Scientist: The target is a CN hydrolase domain-containing protein from Xanthomonas arboricola: MKLTAAQILSTPGQIEENISKHLDVIRLAASRGADVLVFPELSLTGYEPELAQALAVQPADQRFDQFQLASDRHGMLIAVGVPTKGAKGTEISMLCFQPGQKRTSYSKCQPPVKLIQP

The starting design is a 73-residue minibinder: MRLIEVIENEDYRIALFEYPDGSGLLAIAAYRKGTDPDYSEEKMRAAMEAYAELLRARGIDSNIEIEVIPPFQ

This is the structural model for those sequences.
């Protein structure tokens, strides 16, 4: 089994451009025999925690169907980072794509800015 | 899915899940890059080593190879 972690230079806020960059890395990792490929937290938007609420997407966003196709094509587990809209607010999520499986997510809520009060 | 285990520190978080029908396990890793241009390959490798240890603890004894891909320009 080959576990691969990838660094990526995301363009802040440009989800579709960043999808293209992810797909390039996915093709490279597949050519090297990766079984699991993990991208950094927030890789689809860049590390822009102040913009996460504005950039948040639905977990089922159809633009990410491309990652499912790549997962199926290469027999590879692919995890990508993106802020998502949750019932309790914006979540910082990893979306996980597996061959022949429905997309899954692992999330934590973005904590509010805590004010120190007496 | 049912969360079984989380390994978390300041550099990464790895969550292990069990499918409801008992058919298998899923591990999902998240690791923080931040805005640090010097983000260490060592930190990315450490996250994948923790991922591998979770798999080994659950009976996956196959040879586990780890690779880190540096950023595309």
């Amino acid at each position: 089994m080959k576990l691969t972690a990838a660094q990526i230079l995301s363009t802040p806020g440009q989800i579709e451009e960043n999808i293209s960059k992810h797909l390039d890395v996915i093709r490279l990792a597949a050519s090297r025999g990766a079984d699991v490929l993990v991208f950094p937290e927030l890789s689809l938007t860049g590390y822009e925690p102040e913009l996460a609420q504005a950039l948040a997407v639905q977990p089922a966003d159809q633009r990410f169907d491309q990652f499912q196709l790549a997962s199926d094509r290469h027999g590879m587990l692919i995890a990508v980072g993106v802020p998502t809209k949750g019932a309790k607010g914006t979540e910082i999520s990893m979306l996980c794509f597996q061959p022949g499986q429905k997309r899954t997510s692992y999330s934590k809520c973005q904590p509010p800015v805590k004010l120190i009060q007496p | 899915m049912r969360l079984i285990e989380v390994i978390e520190n300041e550099d990464y978080r790895i969550a292990l899940f069990e499918y409801p029908d008992g058919s298998g396990l899923l591990a999902i890793a998240a690791y923080r890059k931040g805005t640090d241009p010097d983000y260490s390959e060592e930190k990315m490798r450490a996250a994948m080593e923790a991922y591998a240890e979770l798999l080994r603890a659950r009976g996956i004894d196959s040879n586990i190879e780890i690779e880190v891909i540096p950023p595309f320009q």

Where does it sit?

Colleague: Binder residues 65 to 69 pair as a strand with the target's first residues, while the binder's first helix and neighbouring strands cover a largely hydrophobic surface including target Leu3, Val38, Met94 and Tyr106. All structures and outcomes here are computed, not measured. Each step makes substitutions in the reference, the best binder so far.

Scientist: Binder Tyr51 touches target Leu3, and Phe72 rests on the target helix at Asp24, Val25 and Leu28. True or false: Y51R with F72N weakens predicted binding.

Colleague: True, greatly. No reliable complex emerges, perhaps because polar side chains replace aromatic rings against greasy surfaces.

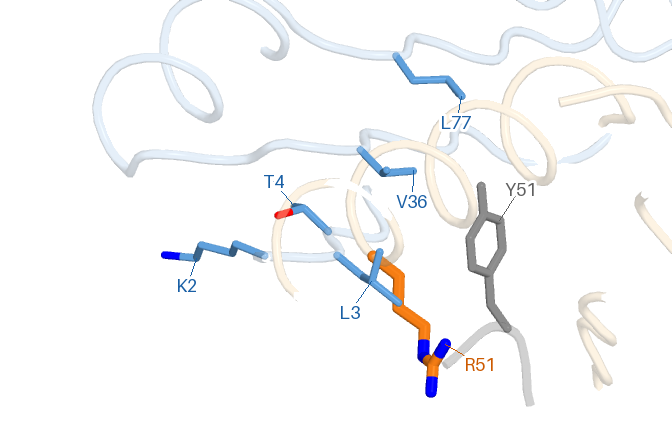
Y51R overlaid on the reference pose near target Leu3 and Val36, with the old side chain gray, the new orange and target residues blue. Here and below, any dashes link polar atoms that lie close in one sampled model; a bond that most other predictions lack is treated as absent in the text.

Scientist: Binder Met48 contacts target Ala5 and Val38, Tyr39 grazes target Gln7, and Glu8 has no lasting partner. Could you help me understand how E8Y, Y39V and M48W affect recognition?

Colleague: Predicted recognition suffers badly, and the placement becomes uncertain. Rigid tryptophan may not fit where flexible methionine does.

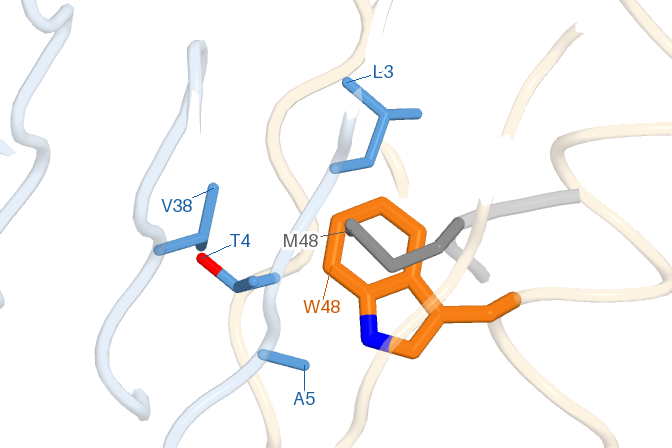
M48W beside target Leu3, Ala5 and Val38.

Scientist: Binder Tyr19 hydrogen-bonds to target Gln98, Ile28 meets target Met94, Cys96 and Tyr106, and Gly34 skims target Tyr47. Do Y19F, I28F and G34F do anything to binding?

Colleague: Not really, the prediction is neutral, so the reference stays. Phe19 and Phe34 lean on those same partners, but Phe28 only brushes target Ala79 and Met94, and nearby contacts vanish. Gains and losses may cancel.

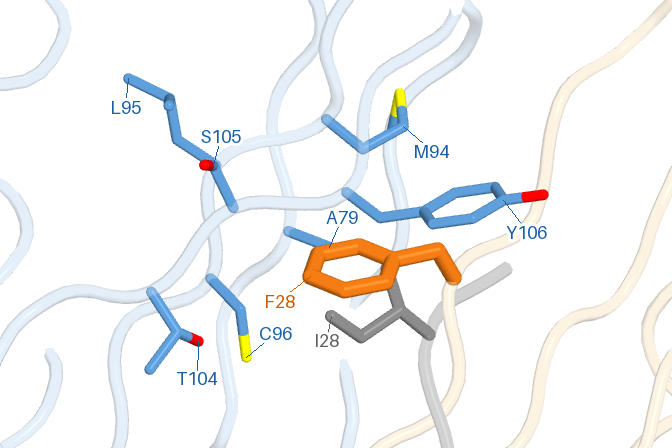
I28F among target Ala79, Met94, Cys96 and Tyr106.

Scientist: Binder Ala15 lies against target Tyr106, and Ile66 grazes target Leu3. True or false: A15V with I66N weakens binding.

Colleague: True, the predicted loss is large, with no dependable pose. Valine might crowd the tyrosine, or asparagine might destabilise the pairing strand.

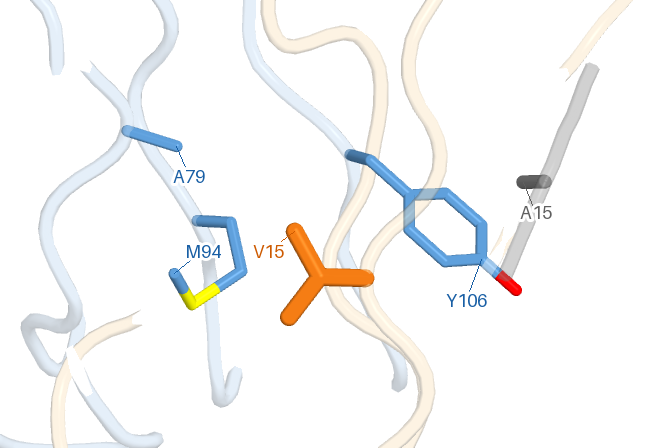
A15V overlaid on the reference pose near target Met94 and Tyr106.

Scientist: On that strand, binder Glu65 and Glu67 form salt bridges with target Lys2, Glu67 also with target Arg32, and Ile69 contacts target Thr4, Ala6, Leu28 and Ala29. How do E65F, E67R and I69S affect recognition?

Colleague: It suffers severely in the prediction, leaving no trustworthy complex. Removing acids that face basic residues, plus a hydrophobic anchor, probably undermines the pairing.

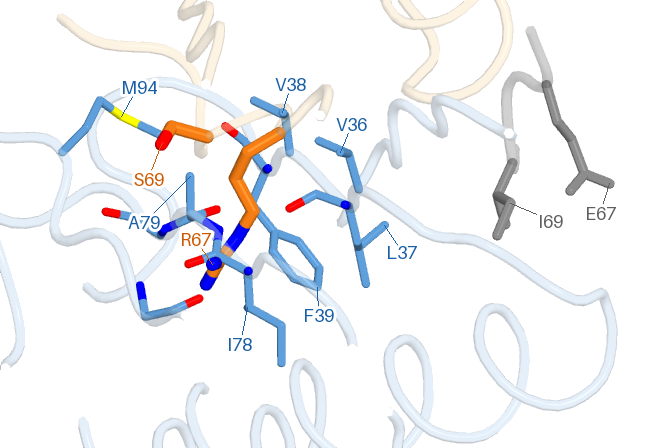
I69S and E67R overlaid on the reference pose, with target Val36, Val38, Phe39 and Met94.

Scientist: Binder Tyr31 nestles among target Ala5, Val38, Phe39 and Pro40, hydrogen-bonding to the backbone of Ala6 and Val38. Binder Pro71 touches target Gln7 and Leu9. Do Y31F, G34R and P71L do anything?

Colleague: Predicted binding is about level, and none is kept. Phe31 retains the packing without those hydrogen bonds, Arg34 only skims target Tyr47, as glycine does, and Leu71 adds target Ile8, possibly compensating.

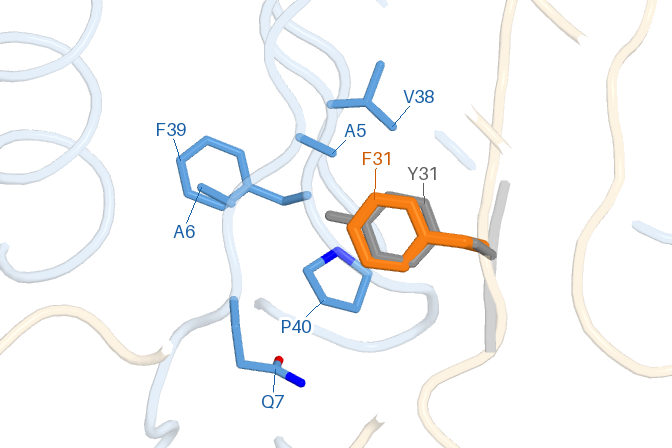
Y31F surrounded by target Ala5, Ala6, Val38, Phe39 and Pro40.

Scientist: Besides its salt bridge, binder Glu65 pairs with the backbone of target Met1 and Leu3. True or false: Y39F with E65R weakens binding.

Colleague: True, it is predicted to weaken, and the binder docks differently. Arg65 merely grazes target Met1, and Phe39 has no steady partner. Repulsion from target Lys2 is a plausible cause.

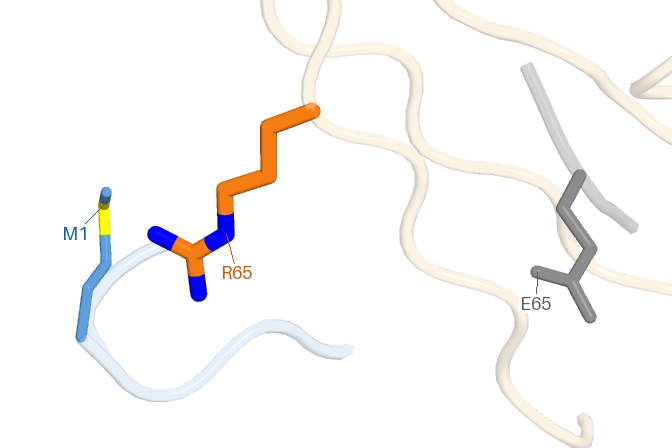
E65R near target Met1, with the old binder overlaid on the new pose.

Scientist: Binder Arg13 contacts target Tyr106 and Lys108, Arg32 brushes target Glu41, and Ile64 touches target Leu3. What happens to recognition with R13E, R32E and I64V?

Colleague: Predicted recognition looks essentially the same, so the reference stands. Glu13 preserves a hydrogen bond to target Tyr106, and Val64 still reaches Leu3. Glu32 meets target Tyr47 but sits near the like-charged Glu41, perhaps an even trade.

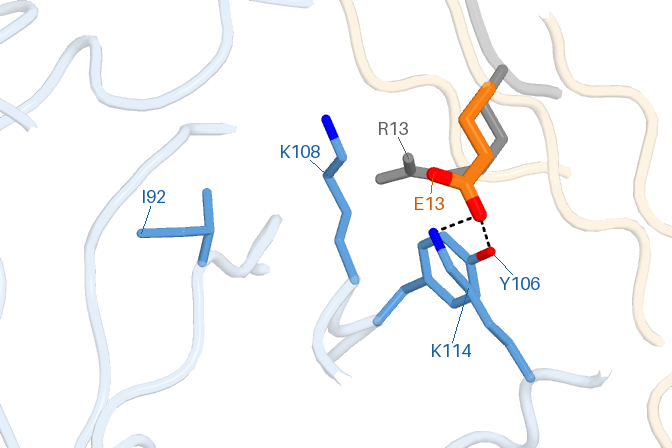
R13E beside target Tyr106 and Lys108.

Scientist: Binder Lys33 contacts target Gln7 and Pro40 and hydrogen-bonds to the Ile8 backbone. Does K33Y, with P71A and F72L in the tail, do anything?

Colleague: Yes, predicted binding strengthens, and this becomes the reference. Tyr33 rests on target Pro40, Leu72 keeps target Asp24 and Val25, and Ala71 gains a backbone hydrogen bond to target Gln7. Alanine has the amide hydrogen proline lacks, which may help, though no substitution is isolated.

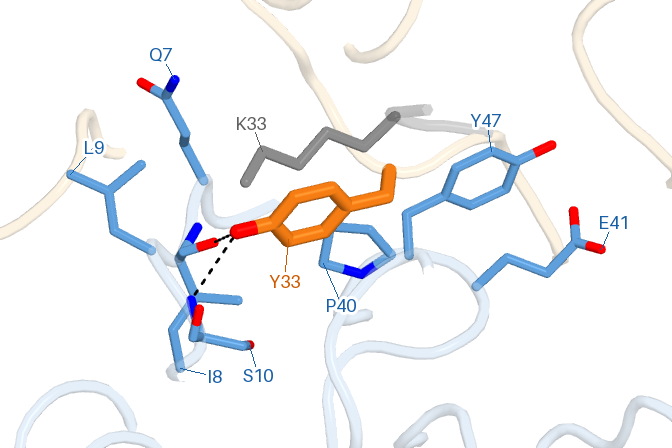
K33Y near target Gln7, Ile8 and Pro40.

Scientist: Binder Tyr51 now touches target Leu3 and Val36. True or false: Y51F, with Y19R and A71P at the target's Gln98 and Gln7 contacts, weakens binding.

Colleague: True, the model has it weaker. Arg19 and Phe51 keep their partners, but Pro71 forfeits the backbone hydrogen bond, a possible cause. Binder Met48 also loses target Val38.

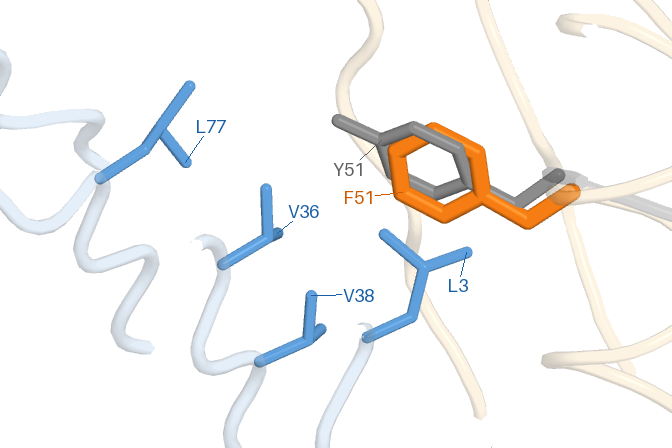
Y51F beside target Leu3 and Val36.

Scientist: Binder Asp38 has no steady partner, while Tyr31 occupies its pocket by target Phe39. How do Y31W and D38E affect recognition?

Colleague: Predicted recognition suffers. Glu38 stays unengaged, and Trp31 keeps the packing but loses tyrosine's side-chain hydrogen bonds. Binder Ala71 loses its bond too, so the larger ring may nudge the interface.

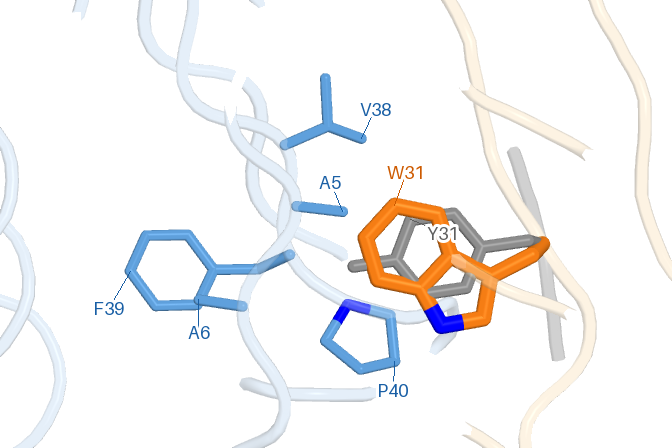
Y31W among target Ala5, Val38, Phe39 and Pro40.

Scientist: Binder Ser40 grazes target Gln7, and Ile64 contacts target Leu3. Do S40G and I64Y do anything?

Colleague: Yes, modelled binding strengthens, and both enter the reference. Gly40 has no lasting contact, while Tyr64 spans target Met1 and Leu3. The ring probably covers more of that hydrophobic end.

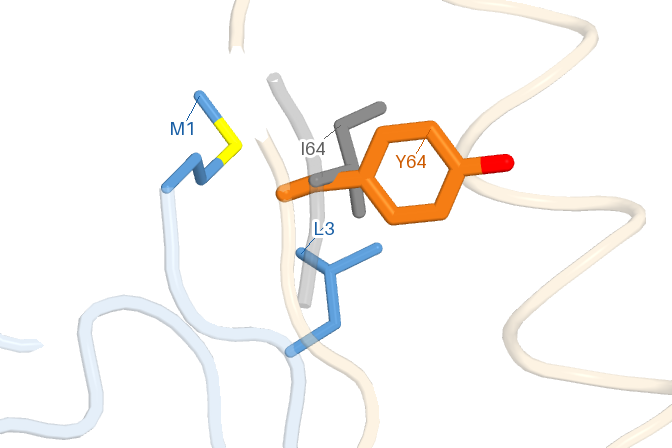
I64Y beside target Met1 and Leu3.

Scientist: True or false: Y31F in the pocket, with Y64I at target Met1 and Leu3, weakens binding.

Colleague: True, as predicted here. Phe31 again drops the hydroxyl's bonds, and Ile64 loses target Met1. Since Y31F appeared earlier in a neutral combination, suspicion leans toward position 64.

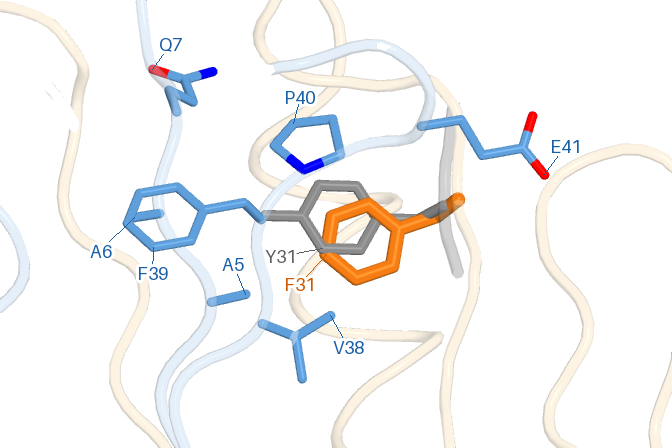
Y31F with target Ala6, Val38, Phe39 and Pro40.

Scientist: Neither binder Ile60 nor Gln73, both in loops, steadily touches the target. What do I60V and Q73N mean for recognition?

Colleague: It suffers sharply in the prediction, with no credible pose. The contacts don't explain why.

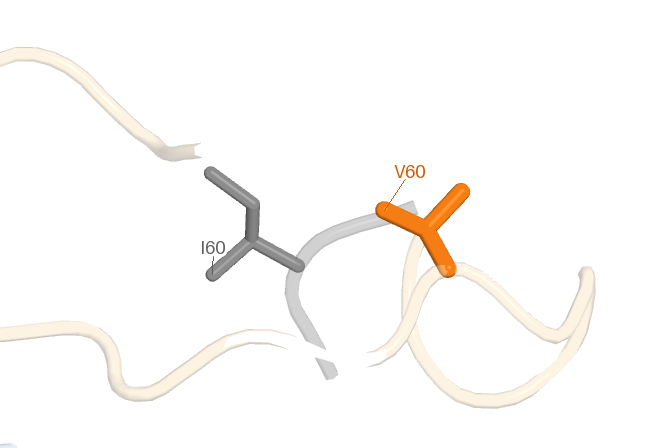
I60V overlaid on the reference pose, with no target residue close enough to draw.

Scientist: Binder Ile4 has no stable target contact, while Ser62 grazes target Met1, which Tyr64 covers. Do I4L, S62E and Y64I do anything?

Colleague: Yes, they weaken predicted binding. Leu4 and Glu62 are unengaged, and Ile64 retains only target Leu3, although binder Asp61 picks up Met1. Both variants lacking Tyr64 yet keeping Gly40 do worse, suggesting the ring matters.

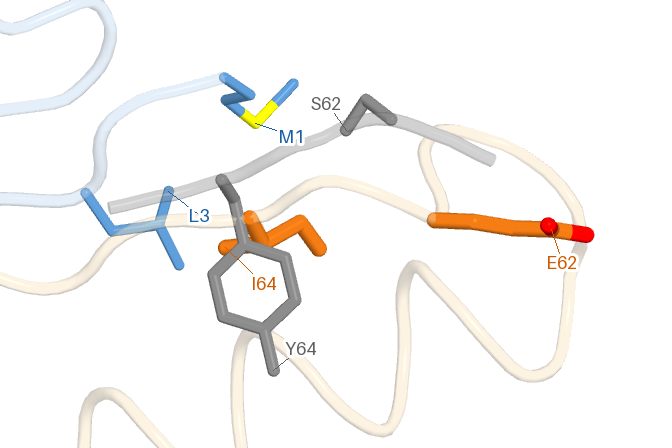
Y64I and S62E near target Met1 and Leu3.

Scientist: Binder Ala15 faces target Tyr106, Ala30 contacts target Glu41 and Met94, and Pro37 brushes target Gln7. True or false: A15K, A30L and P37F weaken binding.

Colleague: True, the predicted drop is steep, and the binder shifts. Lys15 only skims target Ser107, Leu30 moves to target Pro40, and Phe37 finds no partner. Those alanine sites probably lack room for more.

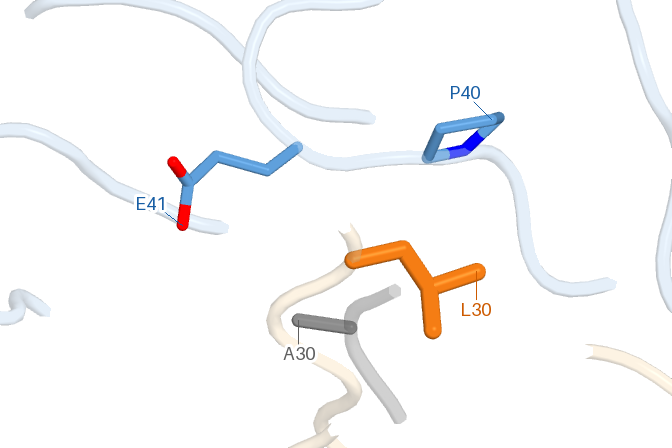
A30L near target Pro40 and Glu41, with the old binder overlaid on the new pose.

Scientist: Binder Ala52 grazes target Leu3, and Ala71 engages target Gln7 and Leu9. How do A52K and A71E affect recognition?

Colleague: Predicted recognition suffers heavily, and the pose moves. Lys52 has no steady contact, and Glu71 hardly reaches target Gln7. Long charged side chains may suit neither spot, with leucines so close.

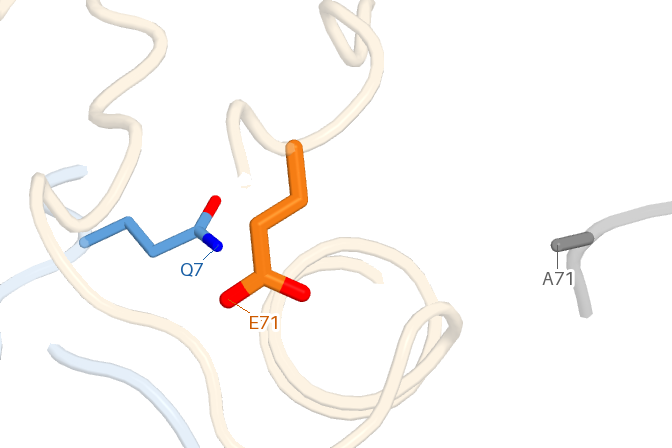
A71E near target Gln7, with the old binder overlaid on the new pose.

Scientist: Which design comes out best?

Colleague: The one carrying K33Y, S40G, I64Y, P71A and F72L. Its modelled interface is confident, and it is predicted to bind far better than the start: MRLIEVIENEDYRIALFEYPDGSGLLAIAAYRYGTDPDYGEEKMRAAMEAYAELLRARGIDSNYEIEVIPALQ

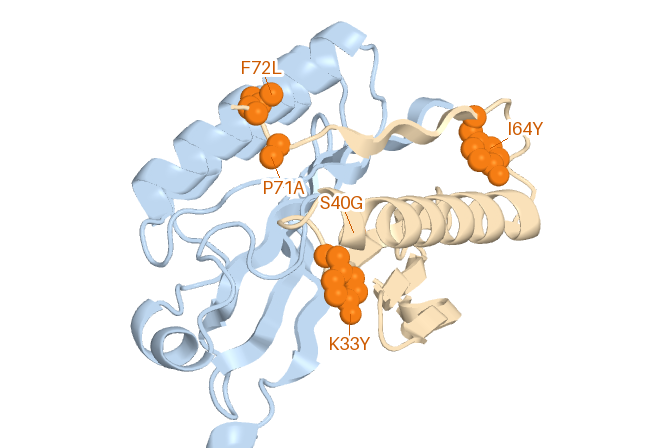
The final complex, with the target pale blue, the binder pale orange and side chains that differ from the start as orange spheres.

Scientist: So what does this target want?

Colleague: The predictions favor a binder strand paired with target residues 1 to 7, with glutamates at 65 and 67 near target Lys2, and isoleucine at 69 against target Thr4 and Ala29. They favor Tyr64 over target Met1 and Leu3, and Ala71 with its backbone free to bond to target Gln7, followed by a hydrophobic residue on the target helix.

In the centre, the favored arrangement has binder Tyr31 in its pocket, where phenylalanine may be tolerated, Met44, Met48 and Tyr51 over the target's hydrophobic strands, and small side chains at 15 and 30.

The predictions argue against positive charge facing target Lys2, polar replacements for hydrophobic anchors, extra bulk at 15, 30 and 48, and tryptophan at 31. Every substitution came in company, so these individual preferences remain inferences.